Redesigning a minibinder for a cupin domain-containing protein from Paracoccaceae

Target sequence: MTRMTTTITAIAMACLTVGAATGSEEETVTMLLNQTLAGMNGKEVNMVQVDVPAGFETERHLHPGHMFMYVLDGAVEIEVEGLPTVQLAAGEAVYEIPGIPMVGRNLSTTEGATLLIFALGDVGAPLELPAPE

Starting binder sequence: MKMTVDEALEVLEEMLEEAKEKGQVFAFKELESEDGRVLAVAIIPRDGKVKYFIFGDDEGEGKTASTKEELREVLEELLEA

Co-folded model of the target and the binder:
Amino acid sequence: MTRMTTTITAIAMACLTVGAATGSEEETVTMLLNQTLAGMNGKEVNMVQVDVPAGFETERHLHPGHMFMYVLDGAVEIEVEGLPTVQLAAGEAVYEIPGIPMVGRNLSTTEGATLLIFALGDVGAPLELPAPE
Amino acid sequence: MKMTVDEALEVLEEMLEEAKEKGQVFAFKELESEDGRVLAVAIIPRDGKVKYFIFGDDEGEGKTASTKEELREVLEELLEA
């Protein structure tokens, strides 16, 4: 009986290994919900909390599924290729369509930011992938 | 099992009221359509200007609605097809 073992304290069973692959030791991803949709075959929703350290910038990446981001605390900058850069403060949200390369940043040098992310995508798909060059 | 647009609007209104009461910033509900289901996602920003994103069972961008009139129009398109 080898369920997905949680190696991180207070961990949901889902694929937390993906968050560590973004190339920074600083972001923390916490799985809050993973739910298969009954009527939309092959689709699932994921809700995660992301804790973004001060000064952190992601690598250039994309999301295979639909991505909704809400800022719980702090502020972030979202740069999606081909679109104007968007700054989000606490209480604000953005939707991003699938497959467009992006970078996220916490521009504060002293304060972390907390994001709530709601993602709709194919069952088992990763929440993010490195963007092709 | 197909919902009418009026039934869907009532379900989404109840969903939104419940989410606000619980302090949730996202809410979602599956709605029955002719050929499958439609997923409605609500974003509830601090300023209270709720925005809906409505997804059918196929690929493509979600349809958006920021007013009850827009929400009805999107639901008519997706549920009454």

Every structure and every change in binding described here came from computation, not from experiment.

(1) The replacement p.Glu30Asp was predicted to impair binding severely. On the binder's first strand, Glu30 had rested against target Leu37 and hydrogen-bonded to the backbone of the Ala38–Gly39 loop. The mutant could not be placed reliably on the target. Aspartate kept the charge but was one carbon shorter, so it may have failed to reach that backbone. The starting design remained the baseline.

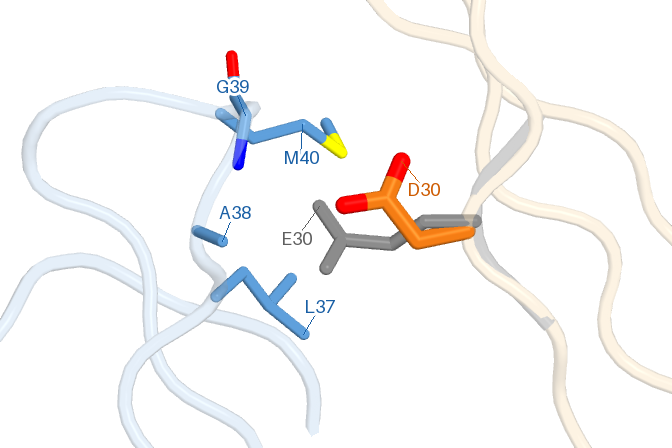
Binder p.Glu30Asp overlaid on the earlier pose, with the old side chain gray, the new one orange, and target Leu37, Ala38, Gly39 and Met40 blue. These views use one predicted model apiece and draw its polar contacts as dashes; the discussion ignores those that don't recur across predictions.

(2) With p.Glu30Lys/p.Phe55His, predicted binding was again greatly impaired, and no dependable pose emerged. Lysine removed the carboxylate that had bonded to the target loop. Histidine put a polar ring on the third strand, where Phe55 had met target His66, Phe68, Tyr95 and Leu120. Either could have been responsible, and neither was kept.

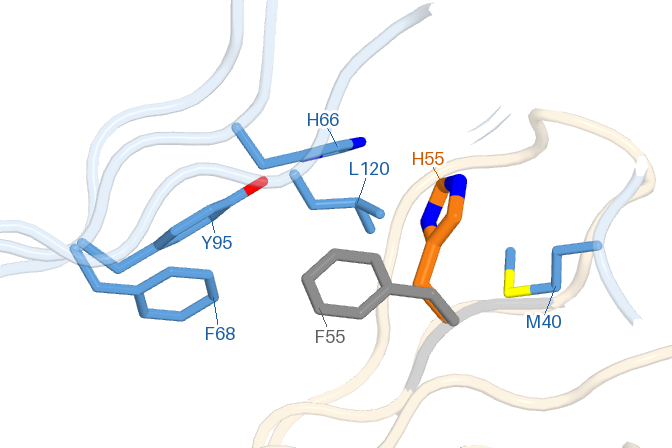
Binder p.Phe55His overlaid on the earlier pose, near target His66, Phe68, Tyr95 and Leu120.

(3) The pair p.Phe55Tyr/p.Gly62Ser was predicted to impair binding sharply, leaving the complex uncertain. Tyrosine added a hydroxyl to a ring in largely hydrophobic surroundings, while serine added a side chain to a binder loop that had only grazed target His66 and Tyr95. Crowding was plausible at either site, but the two could not be separated. The baseline stood.

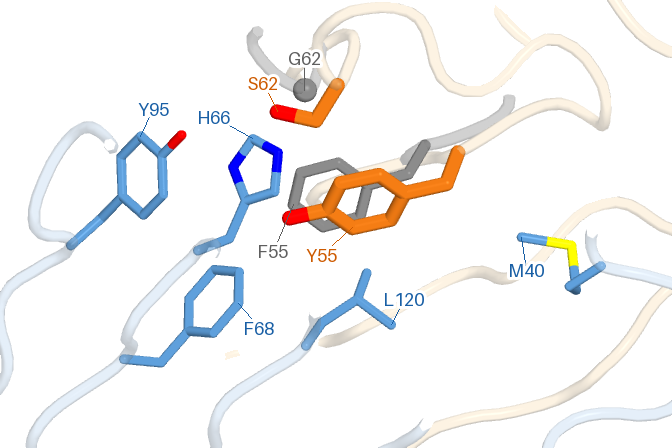
Binder p.Phe55Tyr/p.Gly62Ser beside target His66, Phe68, Tyr95 and Leu120.

(4) On its own, p.Phe55Val was predicted to improve binding greatly. Valine kept target His66 and Phe68 but gave up Tyr95 and Leu120. The binder shifted: its Phe26 traded target Leu116 and Phe118 for Leu32 and Leu33, and its Arg37 reached target Met40. A compact, branched side chain suits a strand, and it probably let the binder settle in a way the ring had prevented. This mutant became the baseline.

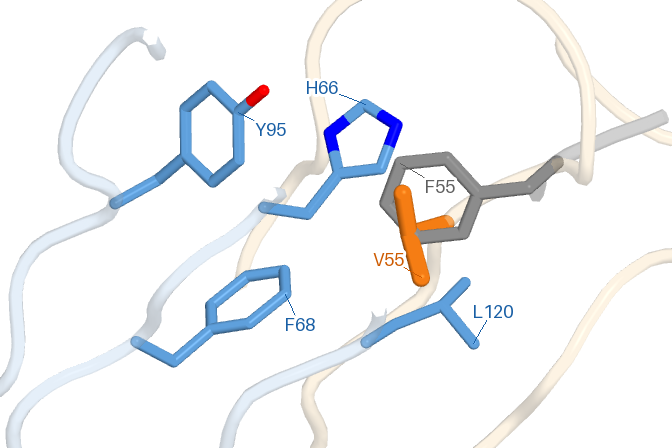
Binder p.Phe55Val with target His66, Phe68, Tyr95 and Leu120.

(5) Next, p.Val25Leu/p.Phe28Leu was predicted to improve binding. In a binder loop, Val25 had lacked a steady partner, whereas the longer leucine reached target Leu72 and Leu116. On the first strand, Phe28 had lain against target Leu33 and Val45, and its successor merely brushed these and Gln35. Binder Phe53 also gained target Tyr70, while binder Leu39 lost target Leu120. The new hydrophobic contacts may have outweighed the losses, though neither replacement was tested alone. Both entered the baseline.

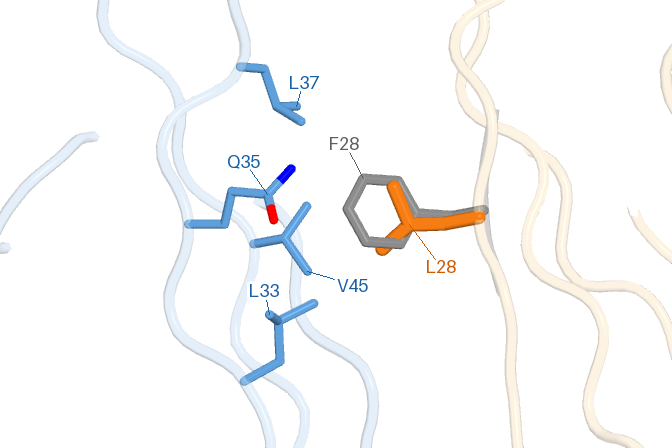
Binder p.Phe28Leu with target Leu33, Gln35, Leu37 and Val45.

(6) For p.Phe26His/p.Gly56Met, the prediction was heavily impaired binding, without a trustworthy pose. The binder's loop residue Phe26 had sat on target Leu32, Leu33 and Met47, a greasy patch likely to suit histidine less well. Gly56, on the third strand, had lightly touched target His66 and Leu120, perhaps with little room for methionine. The cause stayed unresolved, and the pair was dropped.

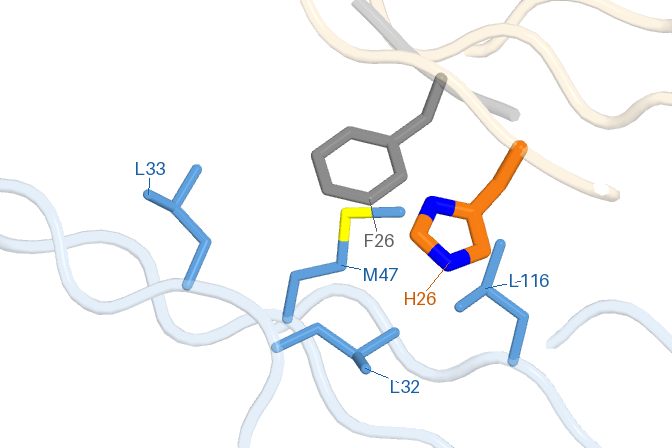
Binder p.Phe26His with target Leu32, Leu33, Met47 and Leu116.

(7) The replacement p.Met15Glu was predicted to improve binding. Neither residue at this position in the binder's first helix touched the target steadily, so direct contacts offered no explanation. The pose did move: binder Leu28 settled onto target Val45 and Phe118, and binder Val38 onto target Gly39. Meanwhile, binder Arg37 left target Gly39 and Met40, and binder Leu39 left target Phe118. The effect was presumably indirect, and Glu15 joined the baseline.

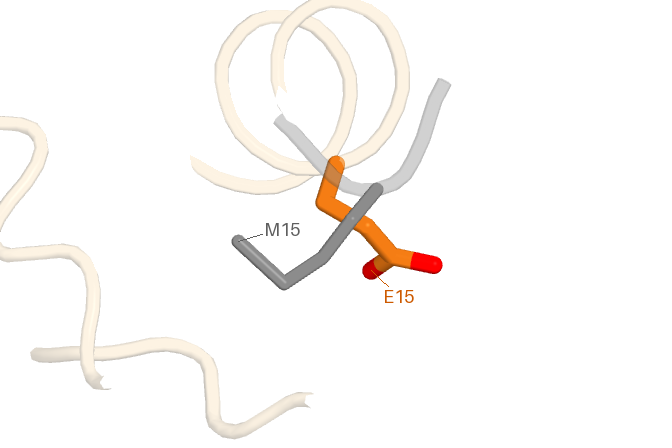
Binder p.Met15Glu, with no target residue close enough to be drawn.

(8) With p.Leu28Val, predicted binding was essentially unchanged. Leucine had contacted target Val45 and Phe118, whereas valine contacted Leu33, Val45 and Met47, and binder Lys49 picked up target Ala90. This broad hydrophobic surface seemed to accept either aliphatic side chain. The baseline kept Leu28.

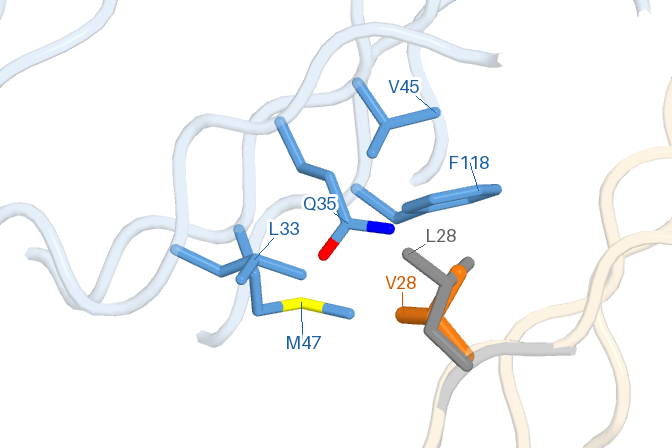
Binder p.Leu28Val among target Leu33, Gln35, Val45, Met47 and Phe118.

(9) A large impairment of binding was predicted for p.Gly62Leu. In the baseline, the backbone of Gly62 had hydrogen-bonded to target Tyr95. Leucine lost that bond and leaned on target Phe68 instead. As the pose shifted, binder Leu25 lost target Leu72 and Leu116, and binder Leu28 lost target Phe118. The loop apparently needed glycine's small size or flexibility, and glycine stayed.

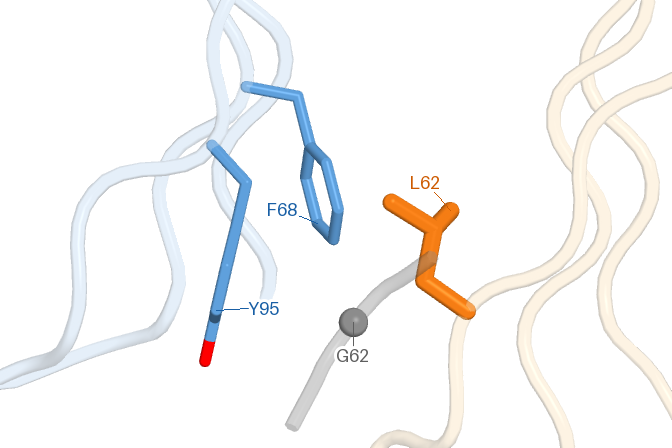
Binder p.Gly62Leu beside target Phe68 and Tyr95.

(10) The replacement p.Glu30Val was predicted to impair binding. Valine could not reproduce glutamate's hydrogen bonds to the backbone of target Ala38 and Gly39, and it only skimmed Leu37 and Ala38. Binder Val55 also lost target Phe118. The side chain seemed both too short and too nonpolar, and it was not adopted.

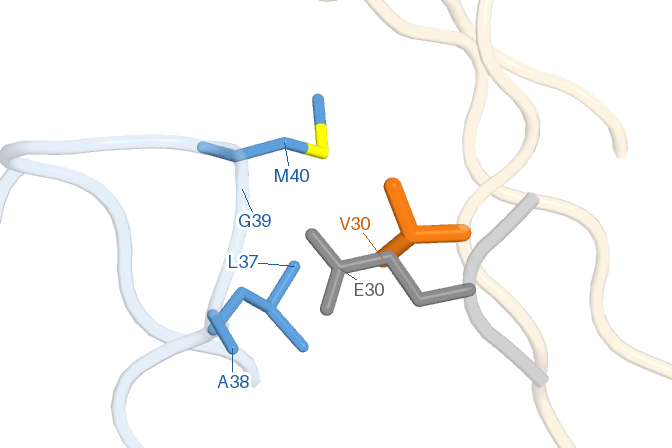
Binder p.Glu30Val with target Leu37, Ala38, Gly39 and Met40.

(11) Binding was also predicted to be impaired by p.Glu30Leu. Leucine preserved the contact with target Leu37 but not the hydrogen bonds, suggesting that packing alone was insufficient. Taken with the aspartate and valine mutants, this pointed to a need for both glutamate's reach and its carboxylate. The baseline retained Glu30.

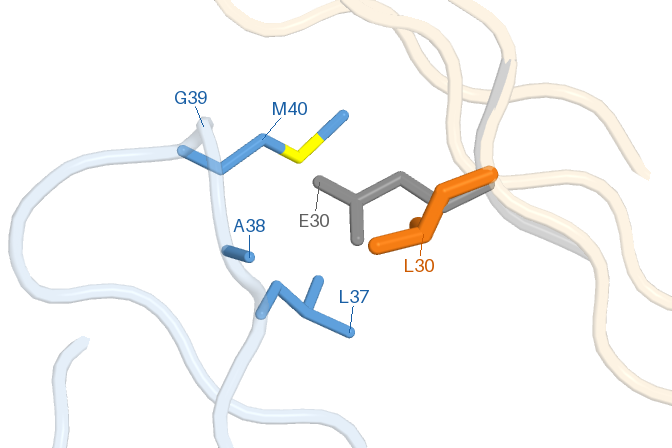
Binder p.Glu30Leu with target Leu37, Ala38, Gly39 and Met40.

(12) The replacement p.Ala42Asp was predicted to impair binding drastically. Ala42, on the binder's second strand, had sat against target Phe118, and the mutant had no credible pose. Burying a carboxylate against an aromatic ring would cost it its water without supplying a partner, and aspartate is also poorly suited to strands. Alanine was retained.

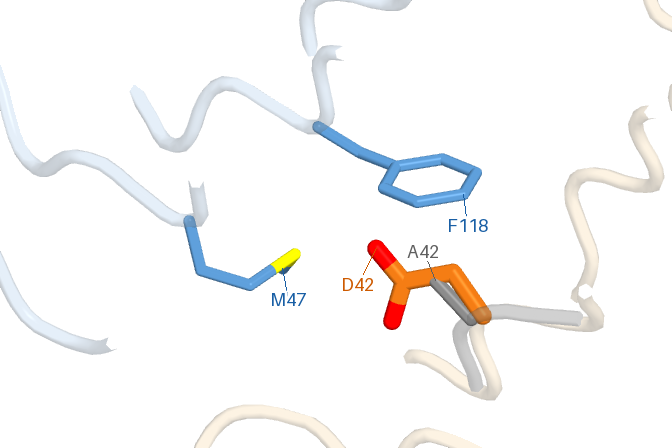
Binder p.Ala42Asp overlaid on the earlier pose, near target Met47 and Phe118.

(13) For p.Phe53Tyr, predicted binding was strongly impaired. Both rings, on the binder's third strand, touched target Phe68, Tyr70, Ala93 and Phe118, and the only loss was between binder Arg46 and target Tyr70. The contacts hardly accounted for so large an effect, although the hydroxyl may have been unwelcome in this hydrophobic site. The baseline was unchanged.

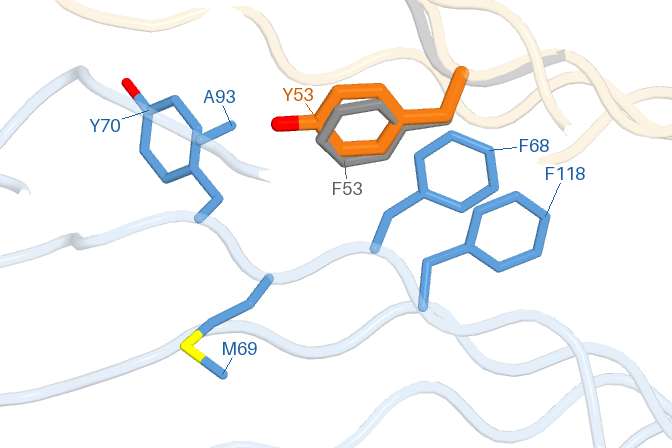
Binder p.Phe53Tyr, with the old binder overlaid on the new pose, among target Phe68, Met69, Tyr70, Ala93 and Phe118.

(14) Together, p.Arg46Glu/p.Glu61Leu were predicted to impair binding. Both lay in binder loops. Arg46 had rested on target Tyr70 and Leu72 and hydrogen-bonded to the Leu72 backbone, whereas glutamate made no lasting contact. Leu61 kept Glu61's contact with target Tyr95 but lost Ile97. The binder shifted, with its Arg37 replacing Val38 at target Gly39 and Met40, and its Leu39 replacing Ala42 at target Phe118. Losing arginine's reach and donor groups was a plausible but unisolated cause. Neither replacement was kept.

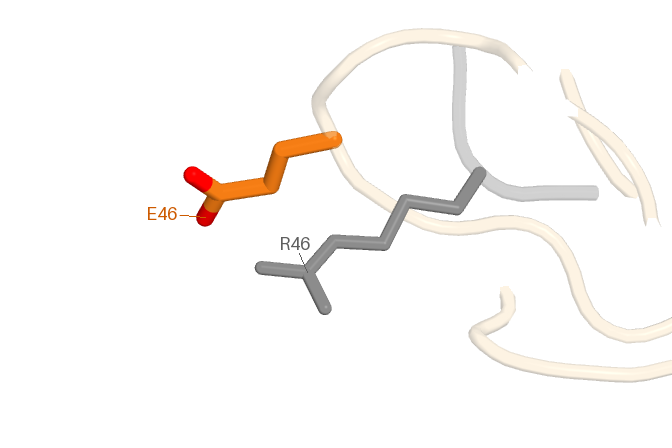
Binder p.Arg46Glu, with the old binder overlaid on the new pose and no target residue close enough to be drawn.

(15) The pair p.Ile44Trp/p.Phe53Ile was predicted to impair binding substantially. On the second strand, tryptophan met the same target residues as Ile44, namely Tyr70 and Leu116. Ile53 kept target Phe68 and Phe118 but lost Tyr70 and Ala93. In the shifted pose, binder Leu25 left target Leu72, while binder Glu30 gained packing against target Ala38. Excess bulk at one site, too little at the other, or both may have spoiled the fit. The baseline held.

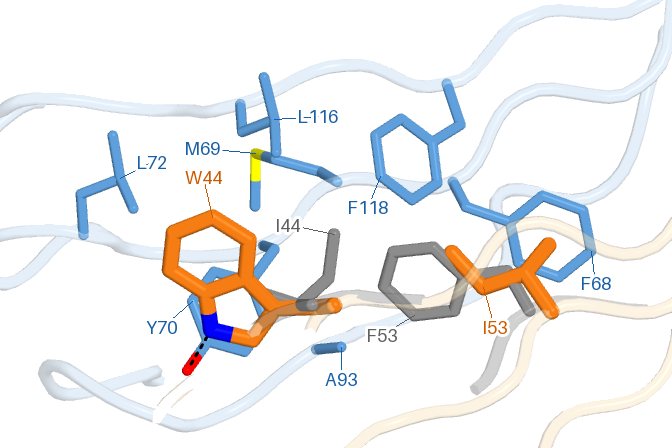
Binder p.Ile44Trp/p.Phe53Ile with target Phe68, Tyr70, Leu72, Ala93, Leu116 and Phe118.

(16) Binding was predicted to be greatly impaired by p.Gly56Gln/p.Gly62Val. Gln56 lacked even glycine's faint contact with target Met40 and Leu120. Val62 pressed against target Phe68 and Tyr95 but lost the backbone hydrogen bond. The pose moved, so that binder Arg37 again displaced Val38 at the target loop, binder Leu39 gained target Leu37, and binder Ala42 left target Phe118. The result echoed the earlier leucine at position 62, although Gln56 may have contributed. Both glycines stayed.

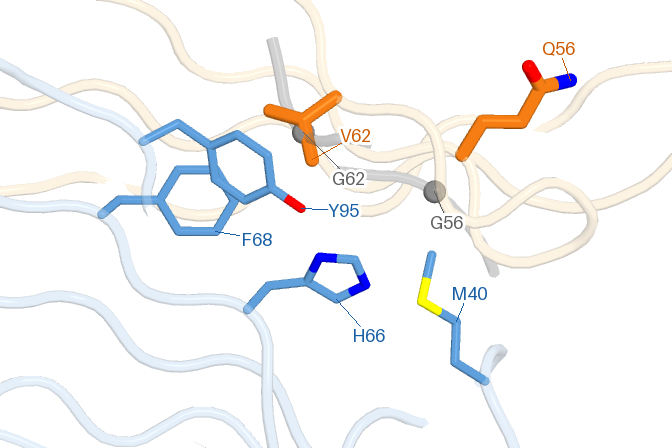
Binder p.Gly56Gln/p.Gly62Val with target Met40, His66, Phe68 and Tyr95.

The best design was therefore mutant 7, carrying p.Met15Glu/p.Val25Leu/p.Phe28Leu/p.Phe55Val. It was predicted to improve binding greatly over the start, and its interface was modelled with confidence.

Final binder sequence: MKMTVDEALEVLEEELEEAKEKGQLFALKELESEDGRVLAVAIIPRDGKVKYFIVGDDEGEGKTASTKEELREVLEELLEA

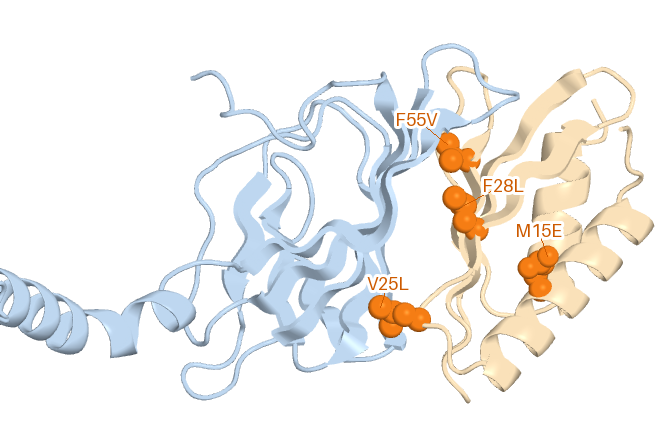
The whole final complex, with the target pale blue, the binder pale orange, and side chains that differ from the start as orange spheres.

The predictions favored a binder that covered the target's hydrophobic strands with nonpolar side chains of fitting size. At the centre, binder Phe53 lay on target Phe68, Tyr70, Ala93 and Phe118, accompanied by compact Val55 and Ala42. Binder Leu25, Phe26 and Ile44 converged on target Leu116, and position 28 accepted leucine or valine against target Val45. Around this core, the favored design held hydrogen bonds from binder Glu30 to the target's Ala38–Gly39 backbone, from binder Arg46 to the target's Leu72 backbone, and from the backbone of binder Gly62 to target Tyr95. Away from the interface, glutamate was preferred to methionine at binder position 15.

The predictions argued against a shorter or nonpolar residue at binder position 30, aspartate at 42, an added hydroxyl at 53, a large ring at 55 and bulk at 62. Keeping Phe26, Ile44, Arg46, Gly56 and Glu61 was also favored, though less certainly, because each was replaced only alongside another residue.